Target, a CpXC domain-containing protein from Chloroflexota: MSRSTTQTFTCPCGQVFTGQAYEYVNVADDAHLRYVVLAGLINVSTCPNCGRRAAVSIPFVYSDPAYNLLAYVHPRADAPEDARLLILEKLRDVYMDASKLQHEQQDKNGESNGNNGGRVVSLSASEAKDMPPLKVVFGMDQLGELINNELSQEDRLGRLALSTQSRSEAERGQFHDITRKLATEMGCCIEVEDLPDEYTVWLYGSRRQVGALMRELATRG

Starting design, a 92-residue minibinder: MTLAEFLRRNGELVVFEPDLDPDDDPPLPPELDRLIFRIFARAMRGREPLSREERKAAYREARRIAAASPDDSDEGRRRRAARLRAFLDRLR

The two are predicted to dock like this:
Amino acid sequence: MSRSTTQTFTCPCGQVFTGQAYEYVNVADDAHLRYVVLAGLINVSTCPNCGRRAAVSIPFVYSDPAYNLLAYVHPRADAPEDARLLILEKLRDVYMDASKLQHEQQDKNGESNGNNGGRVVSLSASEAKDMPPLKVVFGMDQLGELINNELSQEDRLGRLALSTQSRSEAERGQFHDITRKLATEMGCCIEVEDLPDEYTVWLYGSRRQVGALMRELATRG
Amino acid sequence: MTLAEFLRRNGELVVFEPDLDPDDDPPLPPELDRLIFRIFARAMRGREPLSREERKAAYREARRIAAASPDDSDEGRRRRAARLRAFLDRLR
């Protein structure tokens, strides 16, 4: 289960506001979050005062069990080398402790390891076979590259823009509501851009999902 | 009325990302990809009649222009956007 916490966002305009930020993303439970990450929208929120994007820089874990992918994402791509090495060393220790705890919990909960007469499984880094290897990335660009290296072409990020030139607030609201419902049905996420002369909804999902949506829209009578 | 029918009847401009080949079009950082697509989508609004291949070629060139401008300062971002818009305006 993905886990978010309440975090404080500070907009460049000076506005301080609260929002949800993910500490743990599990794509098996929340498949759309893969595309929120790939679109660069994870832990980004819209300022209620000026409409700009504000991000919170917290570390989080990205789990994609379908690709045996487990990544610790450090928010600062520009961390100095010595800080990076310290982070890697500490994460190795935490990963090893988490592996050991998982094996001990399995032994405690049943006979899952009892097939060998009660033999205790070693929890060394090279022998933590019940957990995916922990990857460590610095910044969202490295995370995106890591994810894309595992994805088929059809599962890579697809993008679609839908817009209206209507200046009516009511028509823009209806356009947004309808587009959000369609995006939800198709498993896509959306981002809204409200400009004086154009209202745009940006949709993000797999290339398969976006392609199917585009084909449905193109079959106009 | 279906949701798709509603969107079609309201005269929506529909722009989608051209289909790129990962072997020929390596991935870019996600934030840069999003920026390029937004500028490209706005530039393609109301334009006819670029073929599928012409749109693909234009998108590839836009990606090259953006990648060649790595300065992420406010000034660098403005210059990058201006170069992208200038390139895309020449396709009219």

The site centred on the target strand running through R159, L160, A161 and L162, which paired with a short binder strand. On one side, the binder's first helix lay against target F175, I178 and L217. On the other, its second helix covered target W202 and neighbouring acidic residues. All structures were computed, and the binding outcomes were judged from those predicted interfaces, not measured.

The first candidate was F16T+D33F. F16, on the binder strand, had rested against target M214, while D33 in the second helix only grazed target R159. Predicted binding was reduced, and no reliable pose emerged. Losing a large hydrophobic side chain or an acid near an arginine could each explain this. The starting design remained the current lead.

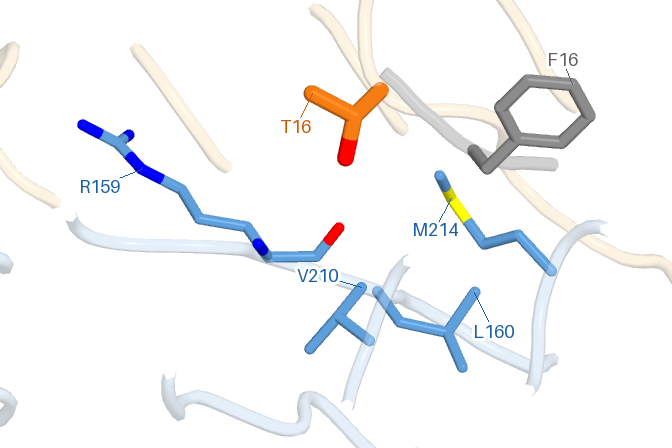
F16T near target R159, L160, V210 and M214, with the old side chain gray, the new one orange and target residues blue. Each close-up shows one of several predicted models, with close polar atoms joined by dashes; the text follows the consensus of the predictions, so the two can differ.

L13I altered the loop just before the binder strand, where leucine had brushed target A161, L162 and S163. Predicted binding was essentially unchanged, so the lead stayed. Isoleucine packed against target L162, M214 and L217, but binder D19 lost its salt bridge to target R207 and binder L20 its backbone hydrogen bond to target Q153. The gains and losses may have cancelled.

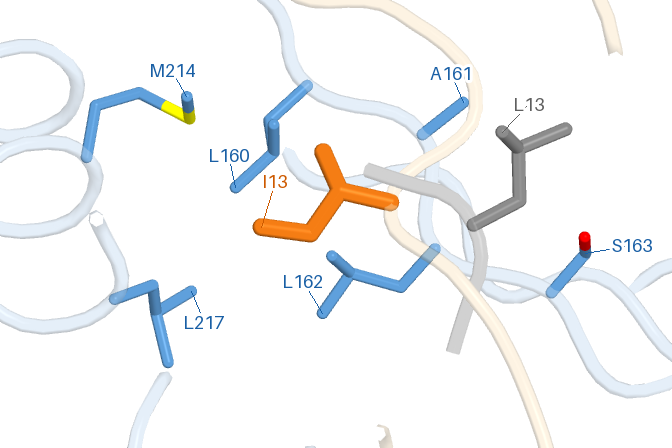
L13I among target L160, A161, L162, S163, M214 and L217.

G11A+F37Y combined a loop position that skimmed target S163 with a second-helix ring seated on target R159, L160 and W202. The pair was predicted to diminish binding and could not be placed with confidence. Alanine may have restricted the loop, or the tyrosine hydroxyl may have fitted poorly where phenylalanine had packed.

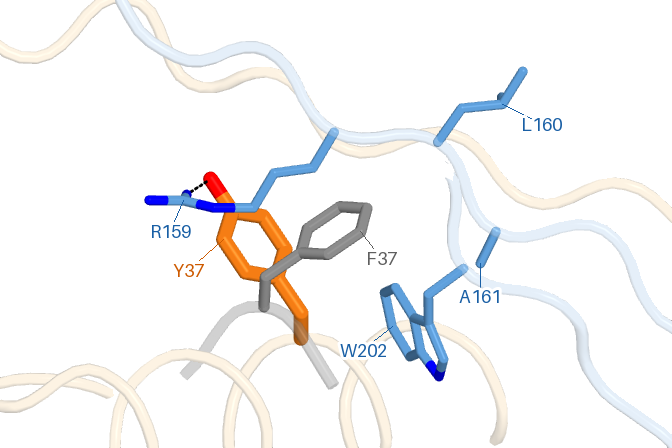
F37Y beside target R159, L160, A161 and W202.

E17Y replaced a glutamate at the end of the binder strand that held target R159 through a backbone hydrogen bond, packing and a salt bridge. Predicted affinity decreased, and the binding mode became uncertain. Tyrosine can make the same backbone bond but carries no negative charge, suggesting that the salt bridge mattered.

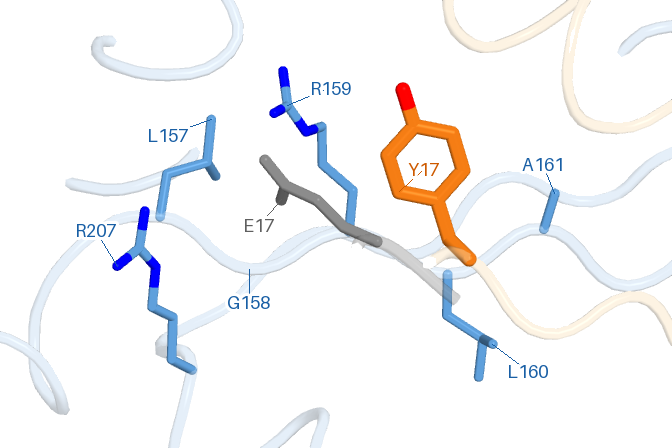
E17Y with target L157, G158, R159, L160, A161 and R207.

F37V changed only the binder ring that lay on target R159, L160 and W202. It was predicted to be harmful, with no dependable pose. Valine is hydrophobic but probably too short to span these residues, and it is less favourable in a helix.

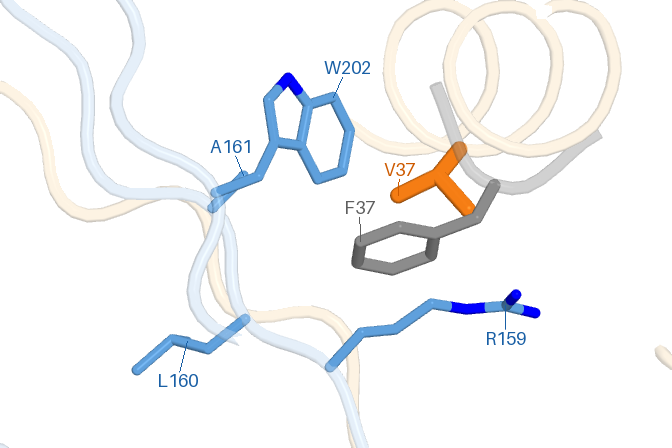
F37V beside target R159, L160, A161 and W202.

R34M changed a second-helix arginine that hydrogen-bonded to the backbone of target A39, packed against target L41 and sat close to target R53. Predicted affinity increased, and this became the current lead. Methionine made only light contact with target A39 and R159, so relief of repulsion from R53 was a likelier explanation than new packing. Elsewhere, binder R8 reached target G221 and binder P30 met target G40.

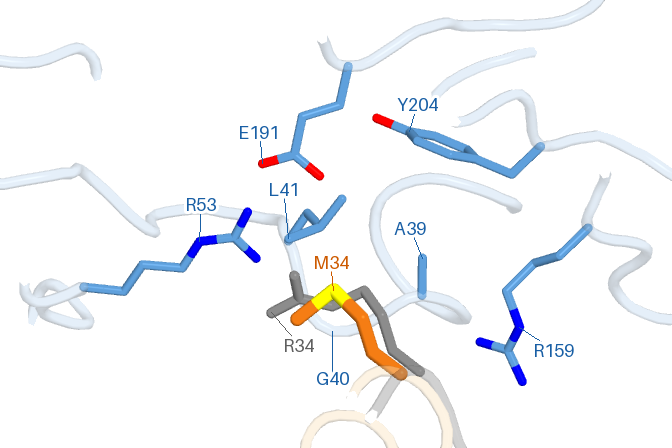
R34M near target A39, L41, R53, R159, E191 and Y204.

D19M replaced the loop aspartate that formed a salt bridge with target R207. Predicted binding was greatly reduced. Methionine found no lasting partner, binder L13 gained packing but lost its backbone bond to target S163, and binder R8 left target G221. The missing charge may have contributed, although L13I had lost the same bridge without a predicted cost.

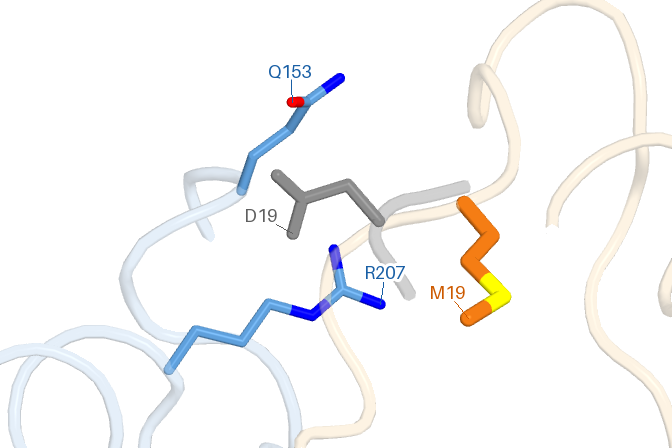
D19M with target Q153 and R207.

In L13P+R45K, the old leucine had shared a backbone hydrogen bond with target S163. The old arginine, just past the second helix, had hydrogen-bonded to S163, packed against target Q165 and E198, and formed a salt bridge with E198. Together the changes were expected to hurt. Proline, which has no amide hydrogen, packed on target L162 without the backbone bond, and lysine kept only the salt bridge. Binder V14 and F16 also lost packing, so the strand may have loosened, though neither change could be singled out.

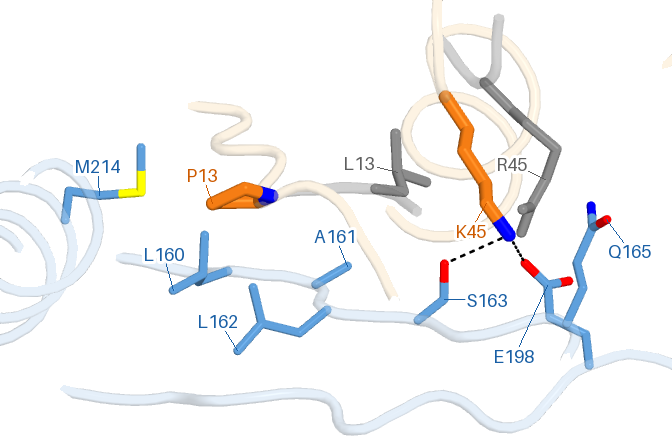
R45K and L13P near target L160, A161, L162, S163, Q165, E198 and M214.

E12Y+D33N changed two lightly engaged binder acids, E12 near target S163, T164 and Q165, and D33 near target R159. Predicted affinity fell sharply, leaving no trustworthy pose. Tyrosine may have crowded the loop, or neutralizing D33 may have weakened attraction to R159, but the faint original contacts did not explain so large a drop.

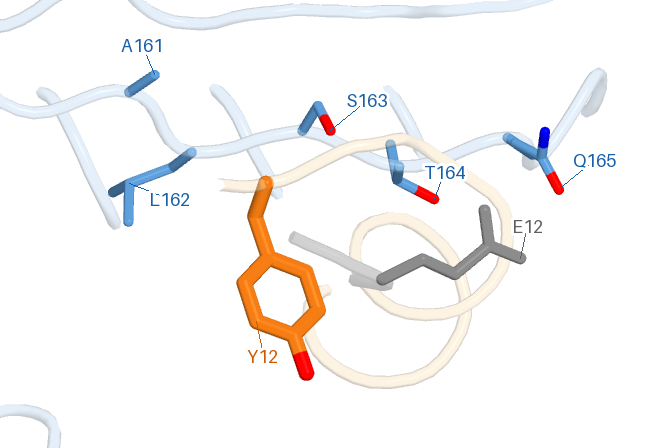
E12Y laid onto the earlier design's pose, with target A161, L162, S163, T164 and Q165.

L3V+R38L involved both binder helices. L3 had nestled among target I178, T179, L182 and L217, while R38 lay on target W202 and formed a salt bridge with target E191, close to the like charge of target R53. The candidate was predicted to be very harmful, and its placement was unresolved. Shorter reach into the hydrophobic patch and loss of the E191 bridge were both plausible causes.

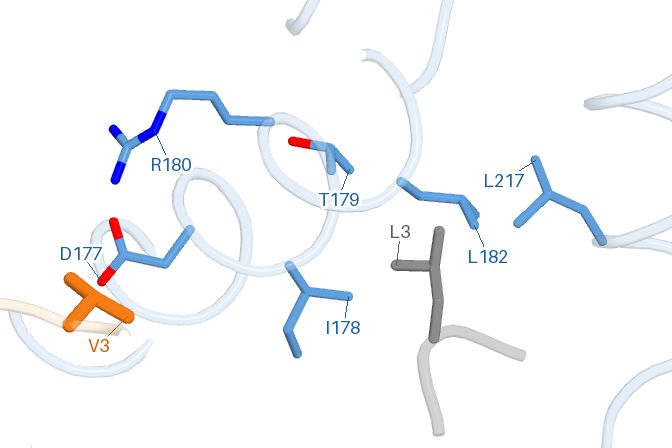
L3V laid onto the earlier design's pose, with target I178, T179, L182 and L217.

L7V+M34E changed a first-helix leucine resting on target F175 and the methionine lightly touching target A39 and R159. Predicted binding dropped steeply, and no convincing complex formed. Valine may have fallen short of F175, or glutamate may have been poorly accommodated near target E191 despite the nearby arginines.

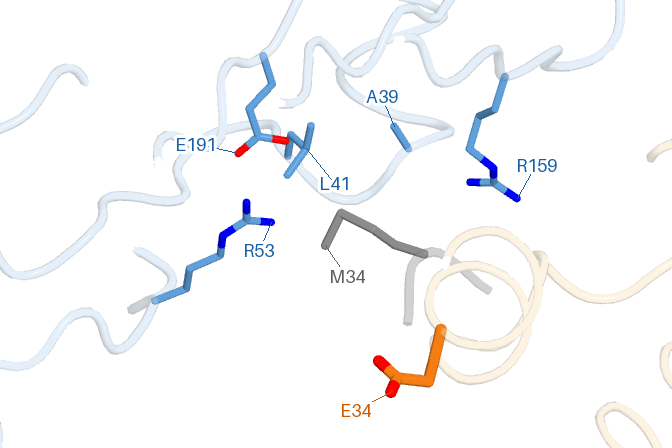
M34E laid onto the earlier design's pose, with target A39, L41, R53, R159 and E191.

M1E+F37Y changed the binder's first residue, which had grazed target I178, and the ring packed against target R159, L160, A161 and W202. This was expected to hurt badly. Glutamate made no steady contact. Tyrosine hydrogen-bonded to the backbone of R159 and L160 and stayed on R159 and W202, but no longer packed on L160 or A161, while the binder's first helix lost several contacts. Both candidates containing F37Y had fared worse, hinting that the hydroxyl was a poor trade, although it was never tested alone.

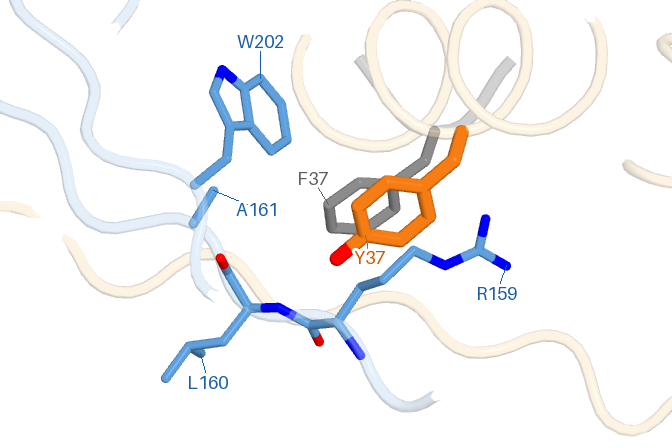
F37Y against target R159, L160, A161 and W202.

In E17M+P29Y, the old glutamate had salt bridges and backbone hydrogen bonds to both target R159 and R207, and the old proline, just before the second helix, had leaned on target D141. Predicted affinity decreased greatly, with no settled pose. Loss of the acid fitted the E17Y result, though replacing a rigid proline could also have contributed.

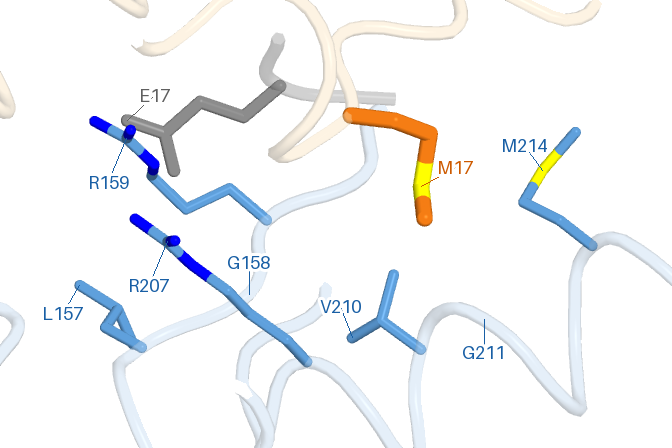
E17M with target L157, G158, R159, R207, V210 and M214.

E12I+R38K changed the loop glutamate skimming target S163, T164 and Q165, and the arginine that paired with target E191 and lay on W202. The combination was predicted to boost binding and became the current lead, carrying M34 with it. Isoleucine packed against target L162, S163, T164 and F175, while lysine kept the arginine's contacts. Binder L7 gained target L217, though L3 and F6 lost some packing. The new hydrophobic contact at position 12 was a plausible source of the gain, but neither change was isolated.

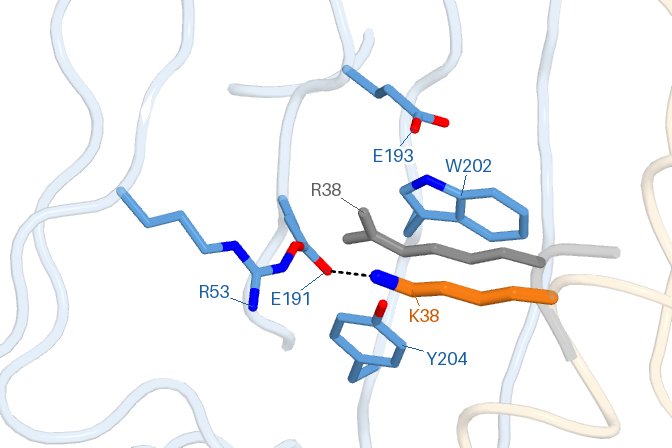
R38K among target R53, E191, E193, W202 and Y204.

E17Q+R45N replaced two charged binder residues, which had formed salt bridges with target R159 and E198 respectively. Predicted binding was strongly reduced. Glutamine barely reached R159 and lacked the backbone bond, while asparagine hydrogen-bonded to target S163 and E198. Neutral polar groups apparently could not stand in for one or both charges.

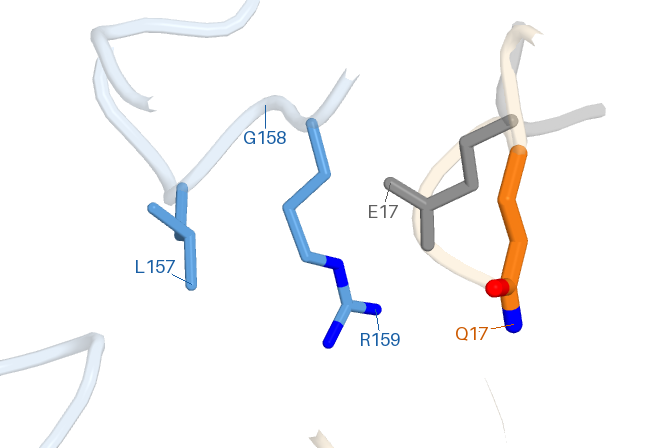
E17Q with target L157, G158 and R159.

P30K changed the proline at the start of the second helix, which had fitted against target D141, G144 and E145. It was predicted to diminish binding. Lysine packed against target L38 and hydrogen-bonded to its backbone, and the binder backbone bonded to target D141, but no salt bridge appeared. Binder I12 also lost target L162. The compact ring probably suited this surface better than a long, flexible chain.

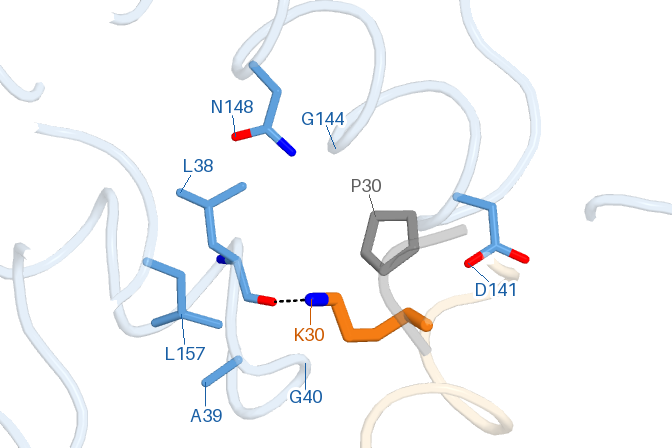
P30K near target L38, A39, G40, D141, G144 and N148.

In L13P+R42M, leucine had made the backbone bond to target S163, and arginine, in the second helix, had lain on target W202 while pairing with target E193. Predicted binding was improved, and both changes entered the current lead. Proline only brushed target A161, L162 and S163, and methionine stayed on W202 without the salt bridge. Binder L3 moved from target L217 to L182 and M186, and binder A4 met target E216. Hydrophobic cover on W202 or the reseated first helix may have helped. L13P had earlier appeared in a poorer candidate, but with another partner and lead, so its own effect remained unclear.

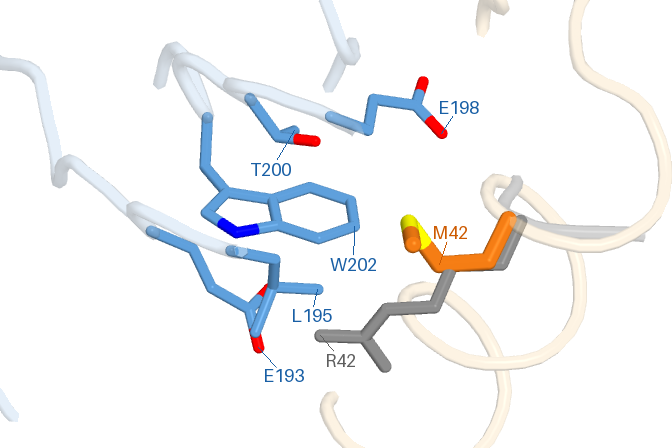
R42M among target E193, L195, E198, T200 and W202.

D33E lengthened a binder acid that now formed a salt bridge with target R159. The change was predicted to be harmless but brought no clear gain, and the lead kept D33. Glutamate preserved the bridge, suggesting that either length could serve. Binder E17 and P22 gained contacts, while P30 lost its packing on target D141, G144 and E145.

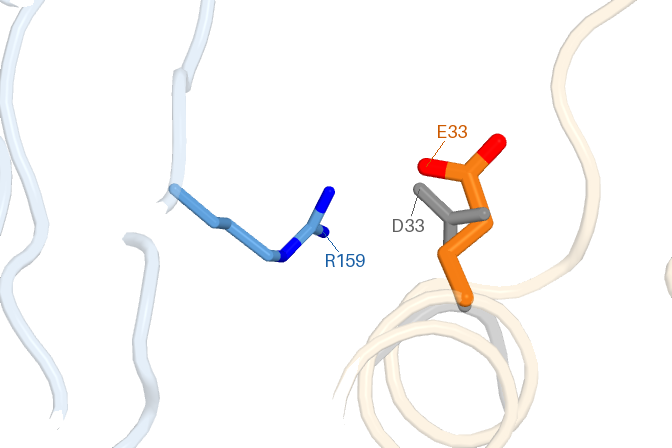
D33E with target R159.

The best design overall carried E12I+L13P+R34M+R38K+R42M. It had a confidently modelled interface and much higher predicted affinity than the start.

Final sequence: MTLAEFLRRNGIPVVFEPDLDPDDDPPLPPELDMLIFKIFAMAMRGREPLSREERKAAYREARRIAAASPDDSDEGRRRRAARLRAFLDRLR

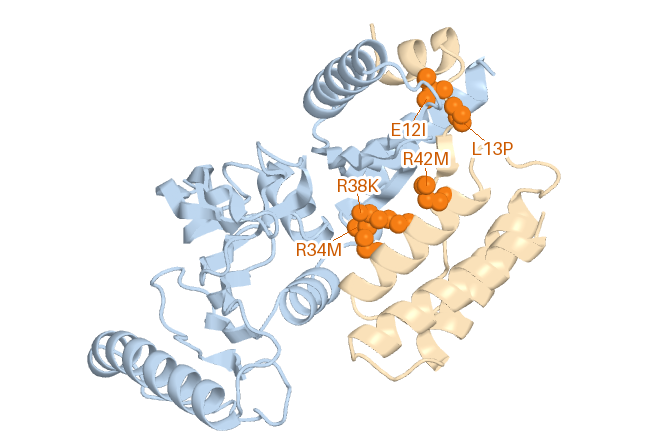
The final complex, with the target pale blue, the binder pale orange and side chains that differ from the start as orange spheres.

For this target, the predictions favoured a binder strand paired through V15 and E17 with target A161 and R159, flanked by hydrophobic packing. On one side, binder L3, F6, L7, I12, V14 and F16 covered the patch formed by target L160, L162, F175, L182, M214 and L217. Shortening L3, L7 or F16 accompanied poorer predictions, though always with a second change. On the other side, phenylalanine was preferred at binder position 37, joined on target W202 by K38, A41 and M42, with proline at 30 against target D141, G144 and E145.

The favoured binder charges were acids at 17 and 33 facing target R159, aspartate at 19, lysine or arginine at 38 for target E191, and arginine at 45 for target E198. Neutral methionine suited position 34 near target R53. The predictions argued most directly against arginine at 34, removal of the acid at 17, methionine at 19, lysine at 30 and a small side chain at 37.